Side-chain choices for a nanobody against TusB

The target was TusB, a sulfurtransferase complex subunit from a Candidatus Bathyarchaeota archaeon. The site combined a helix near its N-terminus, neighboring loops, and strands from both ends of the chain.

Target sequence: MLLVVLGSGEEGERDALLEMIGRGTLLLLVHGACKFAADEGFREEARRRGVKLFALREDLEEGGLLDQKIDCVEVVDYDGWVRLLEGCESVFSWL

Starting nanobody: QVKLEESGGGSVQTGGSLRLTCAASGRGASTYIIGWFRQAPGKEREFVSGISSNGLLRGYADSVKGRFTISRDNAKNTVDLQMNSLKPEDTAIYYCAAGRKLVDLIYQGPSVYWGQGTQVTVSS

Predicted starting complex, target first:
């Protein structure tokens, strides 16, 4: 399993990332990228590619997104982030 | 289906600079992730740097961050690795690689296309 962490809210970087990931990849959204957790089109495309989505609870709170129903995205805290790291062989991040 | 040719290798002194170029040809060459790997004598081939097909995402191994810069020109179908502040530890054969998915490239899977390699030698 590969862990990818995306923190940039730039759609061009998000789209470039989606093109190069798929099955075997966990994608954790943090910082400005947490807004993509609320984007239905993004969630559907990630699911179609076999990517498993996560978002950091603290950043969702800062963005006012916790009250939204975010289907197919697992919300994690810092303990959850550590567990993702421990379960993956490699990590790439774009913060 | 994609062919890769490296150029720009050579010998330099510690602190010097070199620019490597990977020329990619074949159908859809601009749609591939391009990576640079290197293999020093007696060591396994290791990831150095990579760039997404549209050039917006660039990755670097910790050992080269701040010294190496990857860029691509899809009009010319080339990817360049600018190597500054070179150290003897950077001495290796450098390989260009092309893959469709990041996981395939990073794990050097069977779907990855490879160039023939170019020697970089950094003397003390």
């Amino acid at each position: 399993m590969l862990l990818v962490v995306l923190g940039s809210g730039e759609e061009g970087e998000r789209d470039a990332l989606l093109e190069m990931i798929g099955r075997g990849t966990l994608l954790l959204l943090v910082h400005g990228a947490c807004k993509f957790a609320a984007d239905e089109g993004f969630r559907e495309e990630a699911r179609r590619r076999g990517v498993k989505l996560f978002a950091l609870r603290e950043d969702l709170e800062e963005g006012g997104l916790l009250d939204q129903k975010i289907d197919c995205v697992e919300v994690v805290d810092y303990d959850g982030w550590v567990r993702l790291l421990e379960g993956c062989e490699s990590v790439f991040s774009w913060l | 289906q994609v062919k890769l040719e490296e150029s720009g290798g050579g010998s330099v002194q510690t602190g010097g600079s070199l620019r490597l170029t990977c020329a990619a040809s074949g159908r859809g060459a601009s749609t591939y992730i391009i990576g640079w790997f290197r293999q020093a004598p007696g060591k396994e081939r290791e990831f150095v740097s990579g760039i997404s097909s549209n050039g917006l995402l660039r990755g670097y191994a910790d050992s080269v961050k701040g010294r190496f810069t990857i860029s691509r020109d899809n009009a010319k179908n080339t990817v360049d690795l600018q190597m500054n502040s070179l150290k003897p530890e950077d001495t290796a054969i450098y390989y260009c690689a092309a893959g469709r998915k990041l996981v395939d490239l990073i794990y050097q899977g069977p779907s990855v296309y490879w160039g023939q390699g170019t020697q970089v030698t950094v003397s003390s």

All structures and binding effects here were computed, not measured. Numbering runs sequentially along each chain, without an antibody scheme.

At the start, the binder's Ile33 in CDR1 and Ser52, Leu56 and Leu57 in CDR2 lay against the target helix. CDR3 reached from that helix to the target's Leu2, Glu89 and Phe92.

In the first step, swapping in arginine in place of the binder's Leu102 was predicted to leave a far weaker binder. This CDR3 leucine had rested against target Leu2 and Phe92 and shared a backbone hydrogen bond with target Met20. The variant could not be placed reliably, perhaps because a charge suits that nonpolar patch poorly.

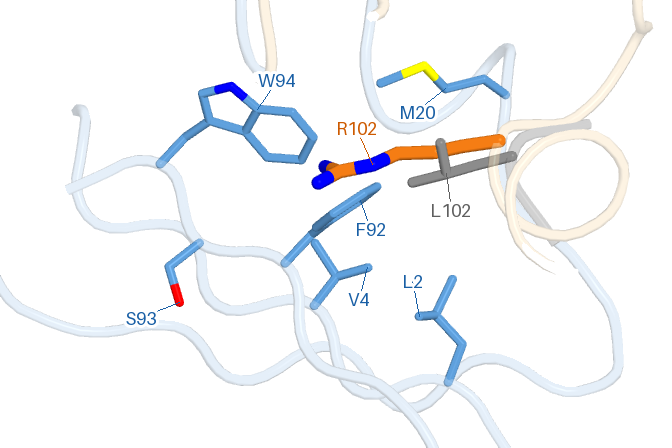
Arginine (orange) in place of Leu102 (gray), overlaid on the earlier pose, with target residues including Leu2, Met20 and Phe92 in blue. Throughout, dashed lines are the polar contacts of just the one model drawn; a bond that most other predictions lack is treated as absent in the text.

With histidine in place of Leu102, the modelled grip on TusB loosened sharply. Again no dependable pose emerged. Histidine is usually neutral, so polarity or shape alone may have been enough to spoil the fit.

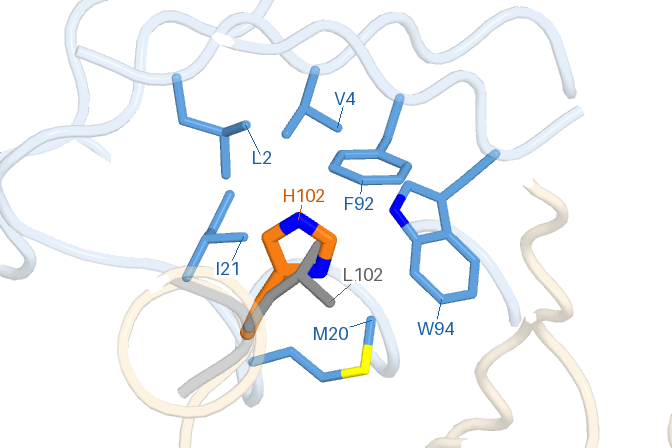
Histidine in place of Leu102, near target Leu2, Met20 and Phe92.

The variant with alanine in place of Arg58 was predicted to bind about as well as the best design so far, and was not kept. This CDR2 position hydrogen-bonded to target Trp94 through its backbone, which alanine did too.

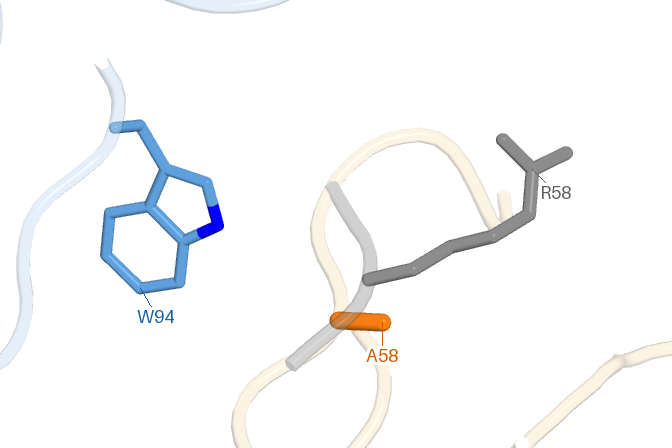
Alanine in place of Arg58, beside target Trp94.

Isoleucine in place of Tyr107, in CDR3, was computed to be highly unfavorable. Tyrosine had both leaned on target Glu89 and hydrogen-bonded to it. Isoleucine has neither the ring nor the hydroxyl, which may explain why its complex was left uncertain.

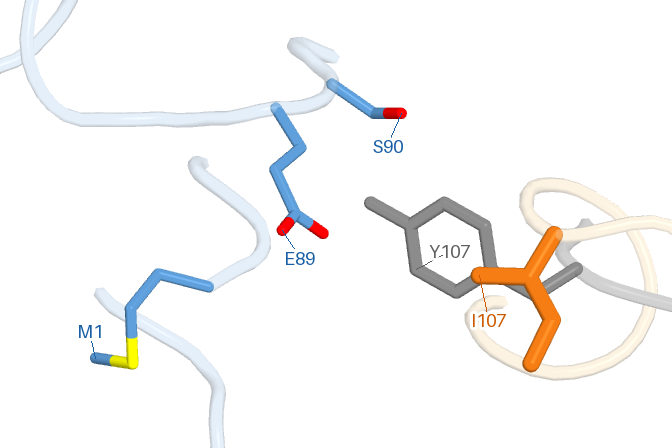
Isoleucine in place of Tyr107, with target Met1, Glu89 and Ser90.

Carrying phenylalanine in place of Leu56, the binder formed a much weaker predicted interaction than the best design so far. Leucine had touched target Gly12, and the ring reached Ala16 as well. Meanwhile, binder Tyr107 gained contact with target Met1 and lost its hydrogen bond to Glu89. The extra bulk against the helix may have shifted how the nanobody sat.

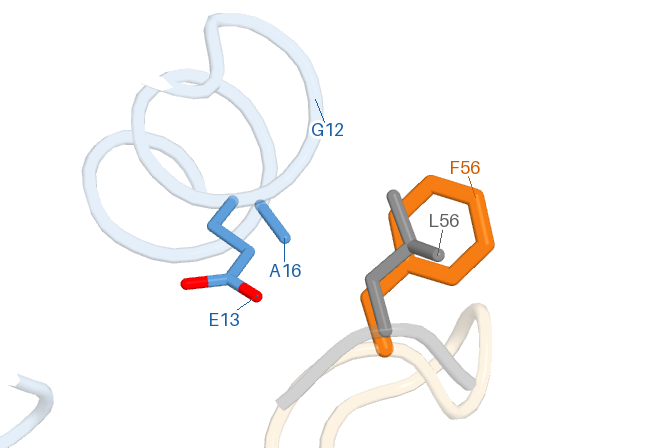
Phenylalanine in place of Leu56, with target Gly12, Glu13 and Ala16.

Putting phenylalanine in place of Leu57 was expected to weaken the binder greatly. Leucine had nestled among target Glu13, Ala16, Leu17, Met20 and Trp94, where helix meets strand. The variant had no convincing placement, suggesting that this hollow could not take a larger, rigid ring.

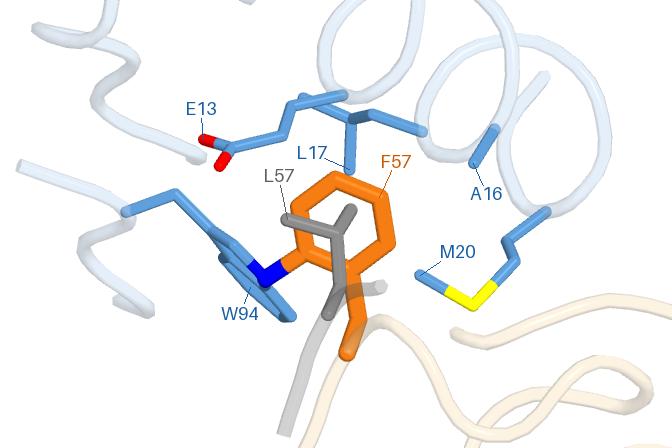
Phenylalanine in place of Leu57, among target Ala16, Leu17, Met20 and Trp94.

The computed grip also loosened drastically with arginine in place of Leu57, and the binding geometry was unresolved. Target Glu13 offered an opposite charge nearby, but that apparently could not compensate for putting a long, charged group into a mostly greasy hollow.

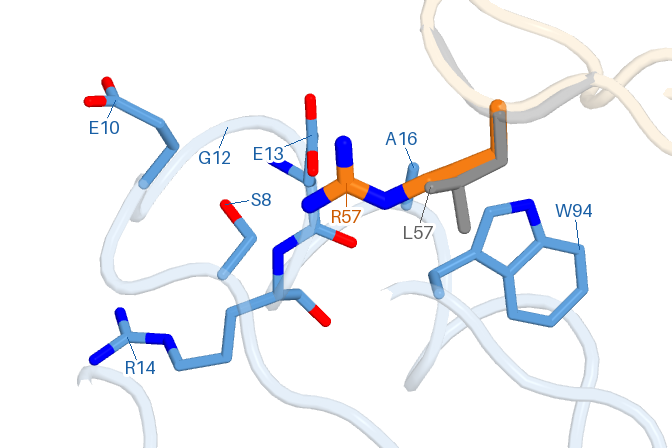
Arginine in place of Leu57, overlaid on the earlier pose near target Glu13, Ala16 and Trp94.

As a variant of the best design so far, lysine in place of Arg58 gave a roughly equal predicted binder. The backbone hydrogen bond to target Trp94 survived, as it had with alanine, so the side chain seemed to matter little. The starting design stayed in place.

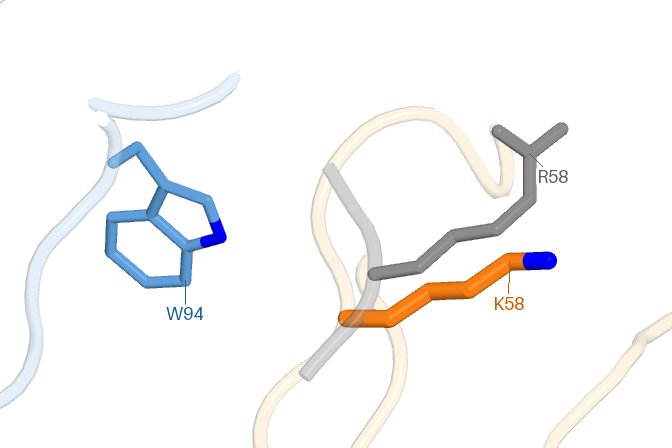
Lysine in place of Arg58, beside target Trp94.

Leucine in place of Lys101, in CDR3, was predicted to be favorable. Lysine had touched target Met20 and hydrogen-bonded to the backbone of Glu19, but it also sat near the target's positively charged Arg49. Leucine gave up the hydrogen bond and lay against Met20 and Ile21. Relief from repulsion and added nonpolar contact probably outweighed that loss, and this mutation was carried forward.

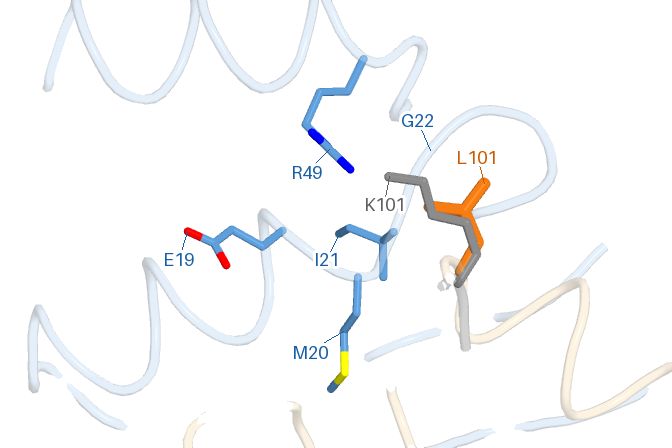
Leucine in place of Lys101, with target Glu19, Met20, Ile21 and Arg49.

With phenylalanine in place of Ile33, the binder's modelled interaction was far weaker than that of the new best design so far. Both side chains touched target Met20, so the contacts did not explain the drop.

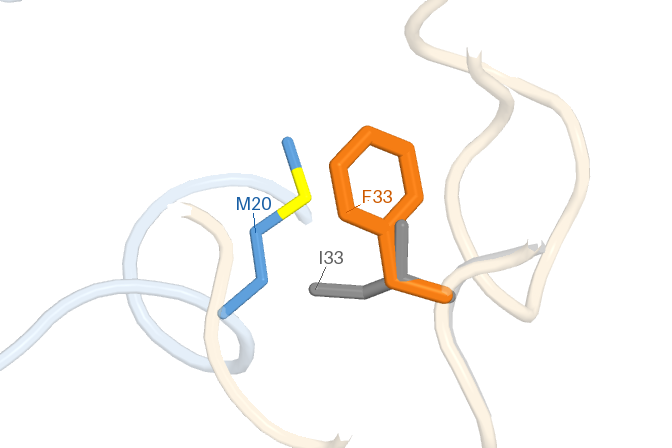
Phenylalanine in place of Ile33, beside target Met20.

Swapping in asparagine in place of Val103 left a much weaker binder in the prediction. This CDR3 position traded nonpolar contact with target Leu2 for a hydrogen bond to Thr25. Binder Leu102 picked up target Ile21, but binder Leu56 left target Gly12, and binder Arg58 lost its bond to target Trp94. Accommodating the short amide may have pulled CDR2 out of position.

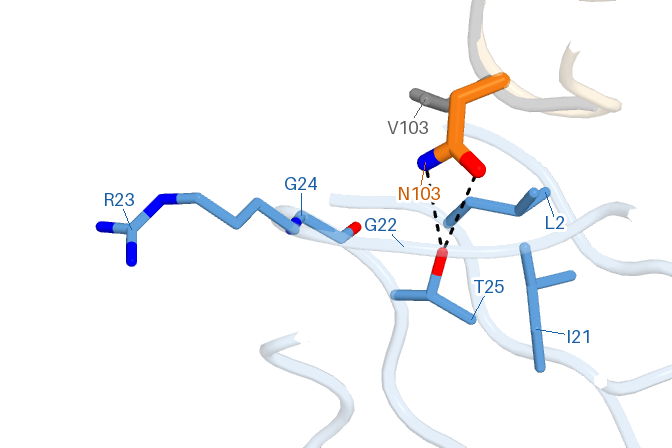
Asparagine in place of Val103, with target Leu2, Ile21 and Thr25.

The predicted grip of the variant with glutamate in place of Leu57 slackened severely, and no trustworthy pose was found. Burying a carboxylate where leucine had sat would probably be costly, particularly next to the target's own Glu13.

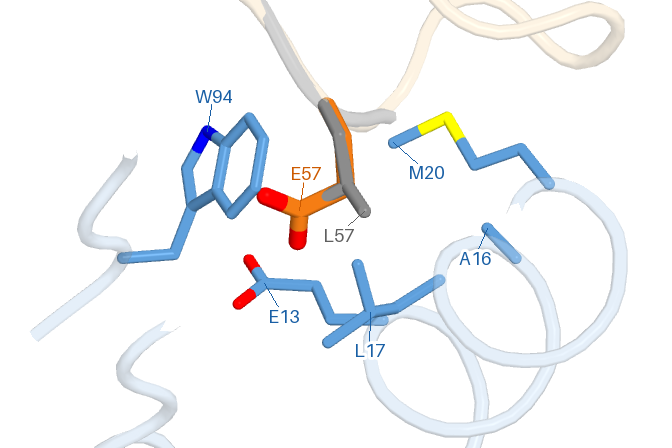
Glutamate in place of Leu57, overlaid on the earlier pose near target Glu13, Met20 and Trp94.

Compared with the best design so far, threonine in place of Leu57 made a far weaker computed binder. Threonine still touched target Ala16 and Trp94, even hydrogen-bonding to the latter, but no longer reached Glu13, Leu17 or Met20. Binder Leu102 gained contact with target Ile21 and Trp94, apparently too little to offset an underfilled hollow.

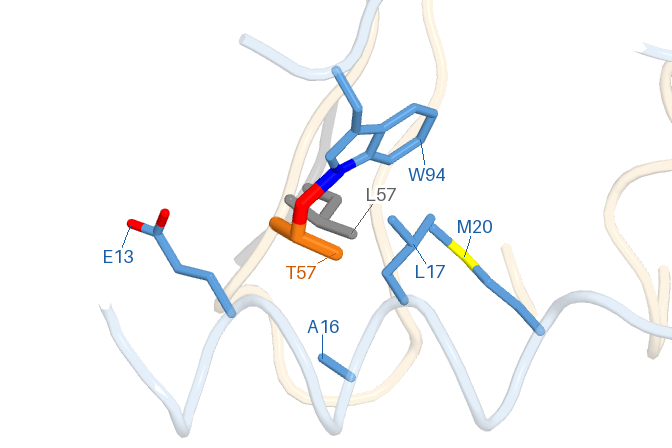
Threonine in place of Leu57, among target Glu13, Ala16, Leu17, Met20 and Trp94.

Glutamine in place of Val103 had essentially no predicted effect and was not kept. It lost contact with target Leu2 but hydrogen-bonded to Thr25 and the backbone of Arg23. Being one carbon longer than asparagine, it may have reached these polar partners without disturbing CDR2.

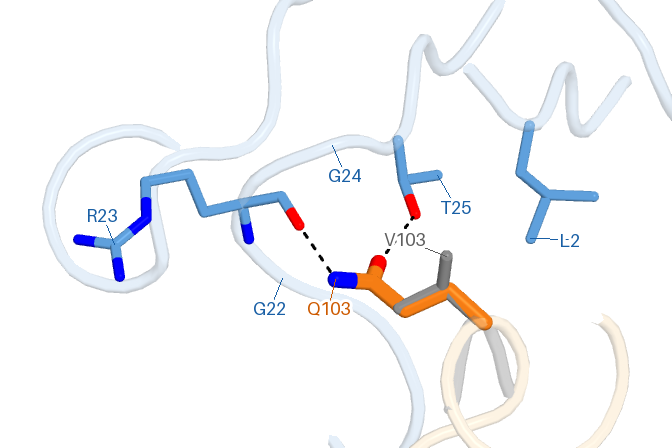
Glutamine in place of Val103, with target Leu2, Arg23 and Thr25.

Carrying arginine in place of Leu102, now alongside Leu101, the binder formed a far weaker predicted interaction than the best design so far. As before, it could not be positioned with confidence. The changed neighbor seemingly made a charge no more welcome beside target Leu2 and Phe92.

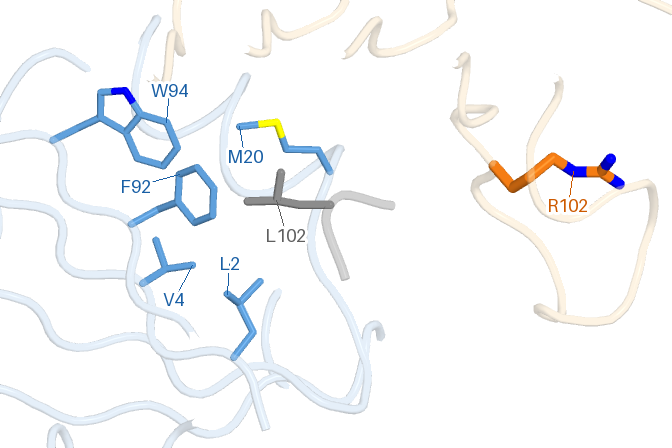
Arginine in place of Leu102, overlaid on the earlier pose near target Leu2, Val4 and Phe92.

Introducing serine in place of Gly99, in CDR3, was predicted to make a stronger binder, and the mutation was kept. Neither residue made lasting contact with TusB. Binder Leu101 actually lost contact with target Met20, as did binder Leu102 with target Phe92, so the contacts did not account for the gain. Serine allows less backbone freedom than glycine and might have steadied the loop.

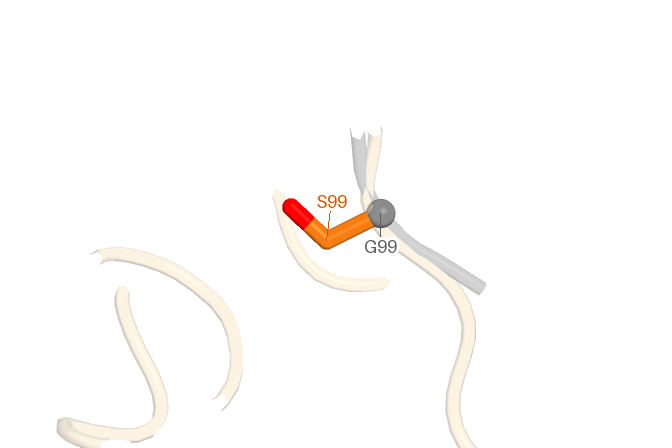
Serine in place of Gly99, with no target residue close enough to be drawn.

With isoleucine in place of Leu102, the modelled grip loosened, though less dramatically than in the steps that put polar residues there. Isoleucine kept the backbone bond to target Met20 but touched Phe92 instead of Leu2. Binder Leu101 regained target Met20, while binder Tyr107 exchanged contact with target Met1 for a hydrogen bond to Glu89. Branching closer to the backbone may have fitted less well, and leucine stayed.

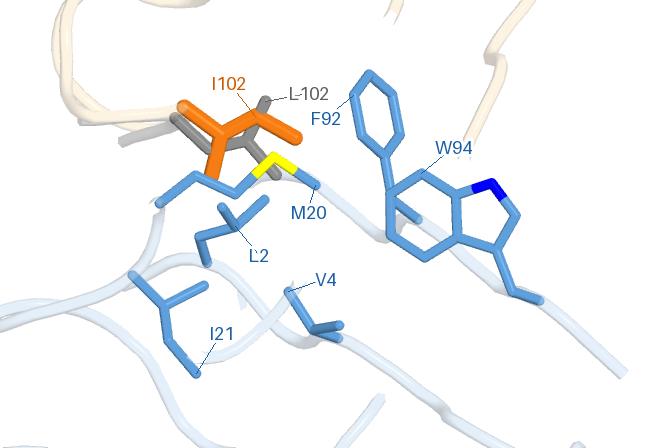
Isoleucine in place of Leu102, with target Leu2, Met20 and Phe92.

The best design overall carried leucine in place of Lys101 and serine in place of Gly99. It was predicted to bind far better than the starting nanobody, and its interface was modelled with confidence.

Final sequence: QVKLEESGGGSVQTGGSLRLTCAASGRGASTYIIGWFRQAPGKEREFVSGISSNGLLRGYADSVKGRFTISRDNAKNTVDLQMNSLKPEDTAIYYCAASRLLVDLIYQGPSVYWGQGTQVTVSS

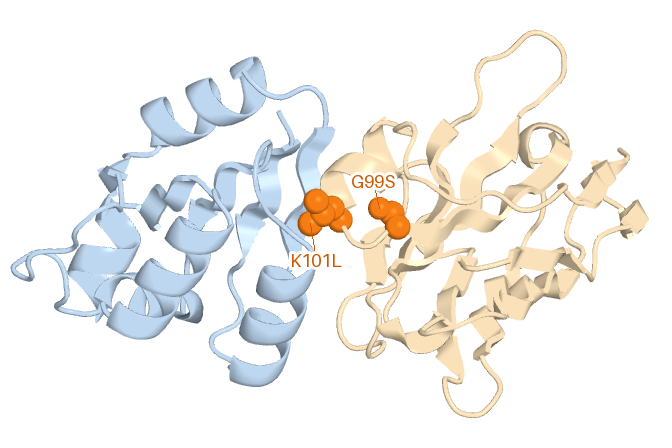
The final complex, with TusB pale blue, the binder pale orange, and its Ser99 and Leu101 side chains as orange spheres.

The predictions favored an interface built around the binder's Leu57, between the target helix and Trp94, and its Leu102, against target Leu2 with a backbone bond to Met20. Every replacement tried at either position did worse, even isoleucine at 102, so shape appeared to matter along with hydrophobicity. The binder's Phe47 and Ile106 covered target Phe92 but were never varied. Its Tyr107, much preferred to isoleucine, ended up against target Met1 and Glu89, hydrogen-bonded to the Met1 backbone.

Around that core, the predictions favored leucine at binder position 101 and serine at 99. Position 58 accepted arginine, lysine or alanine, and 103 accepted valine or glutamine but not asparagine. They argued against phenylalanine at 33, 56 or 57, charged or polar side chains at 57 or 102, and a positive charge close to the target's Arg49.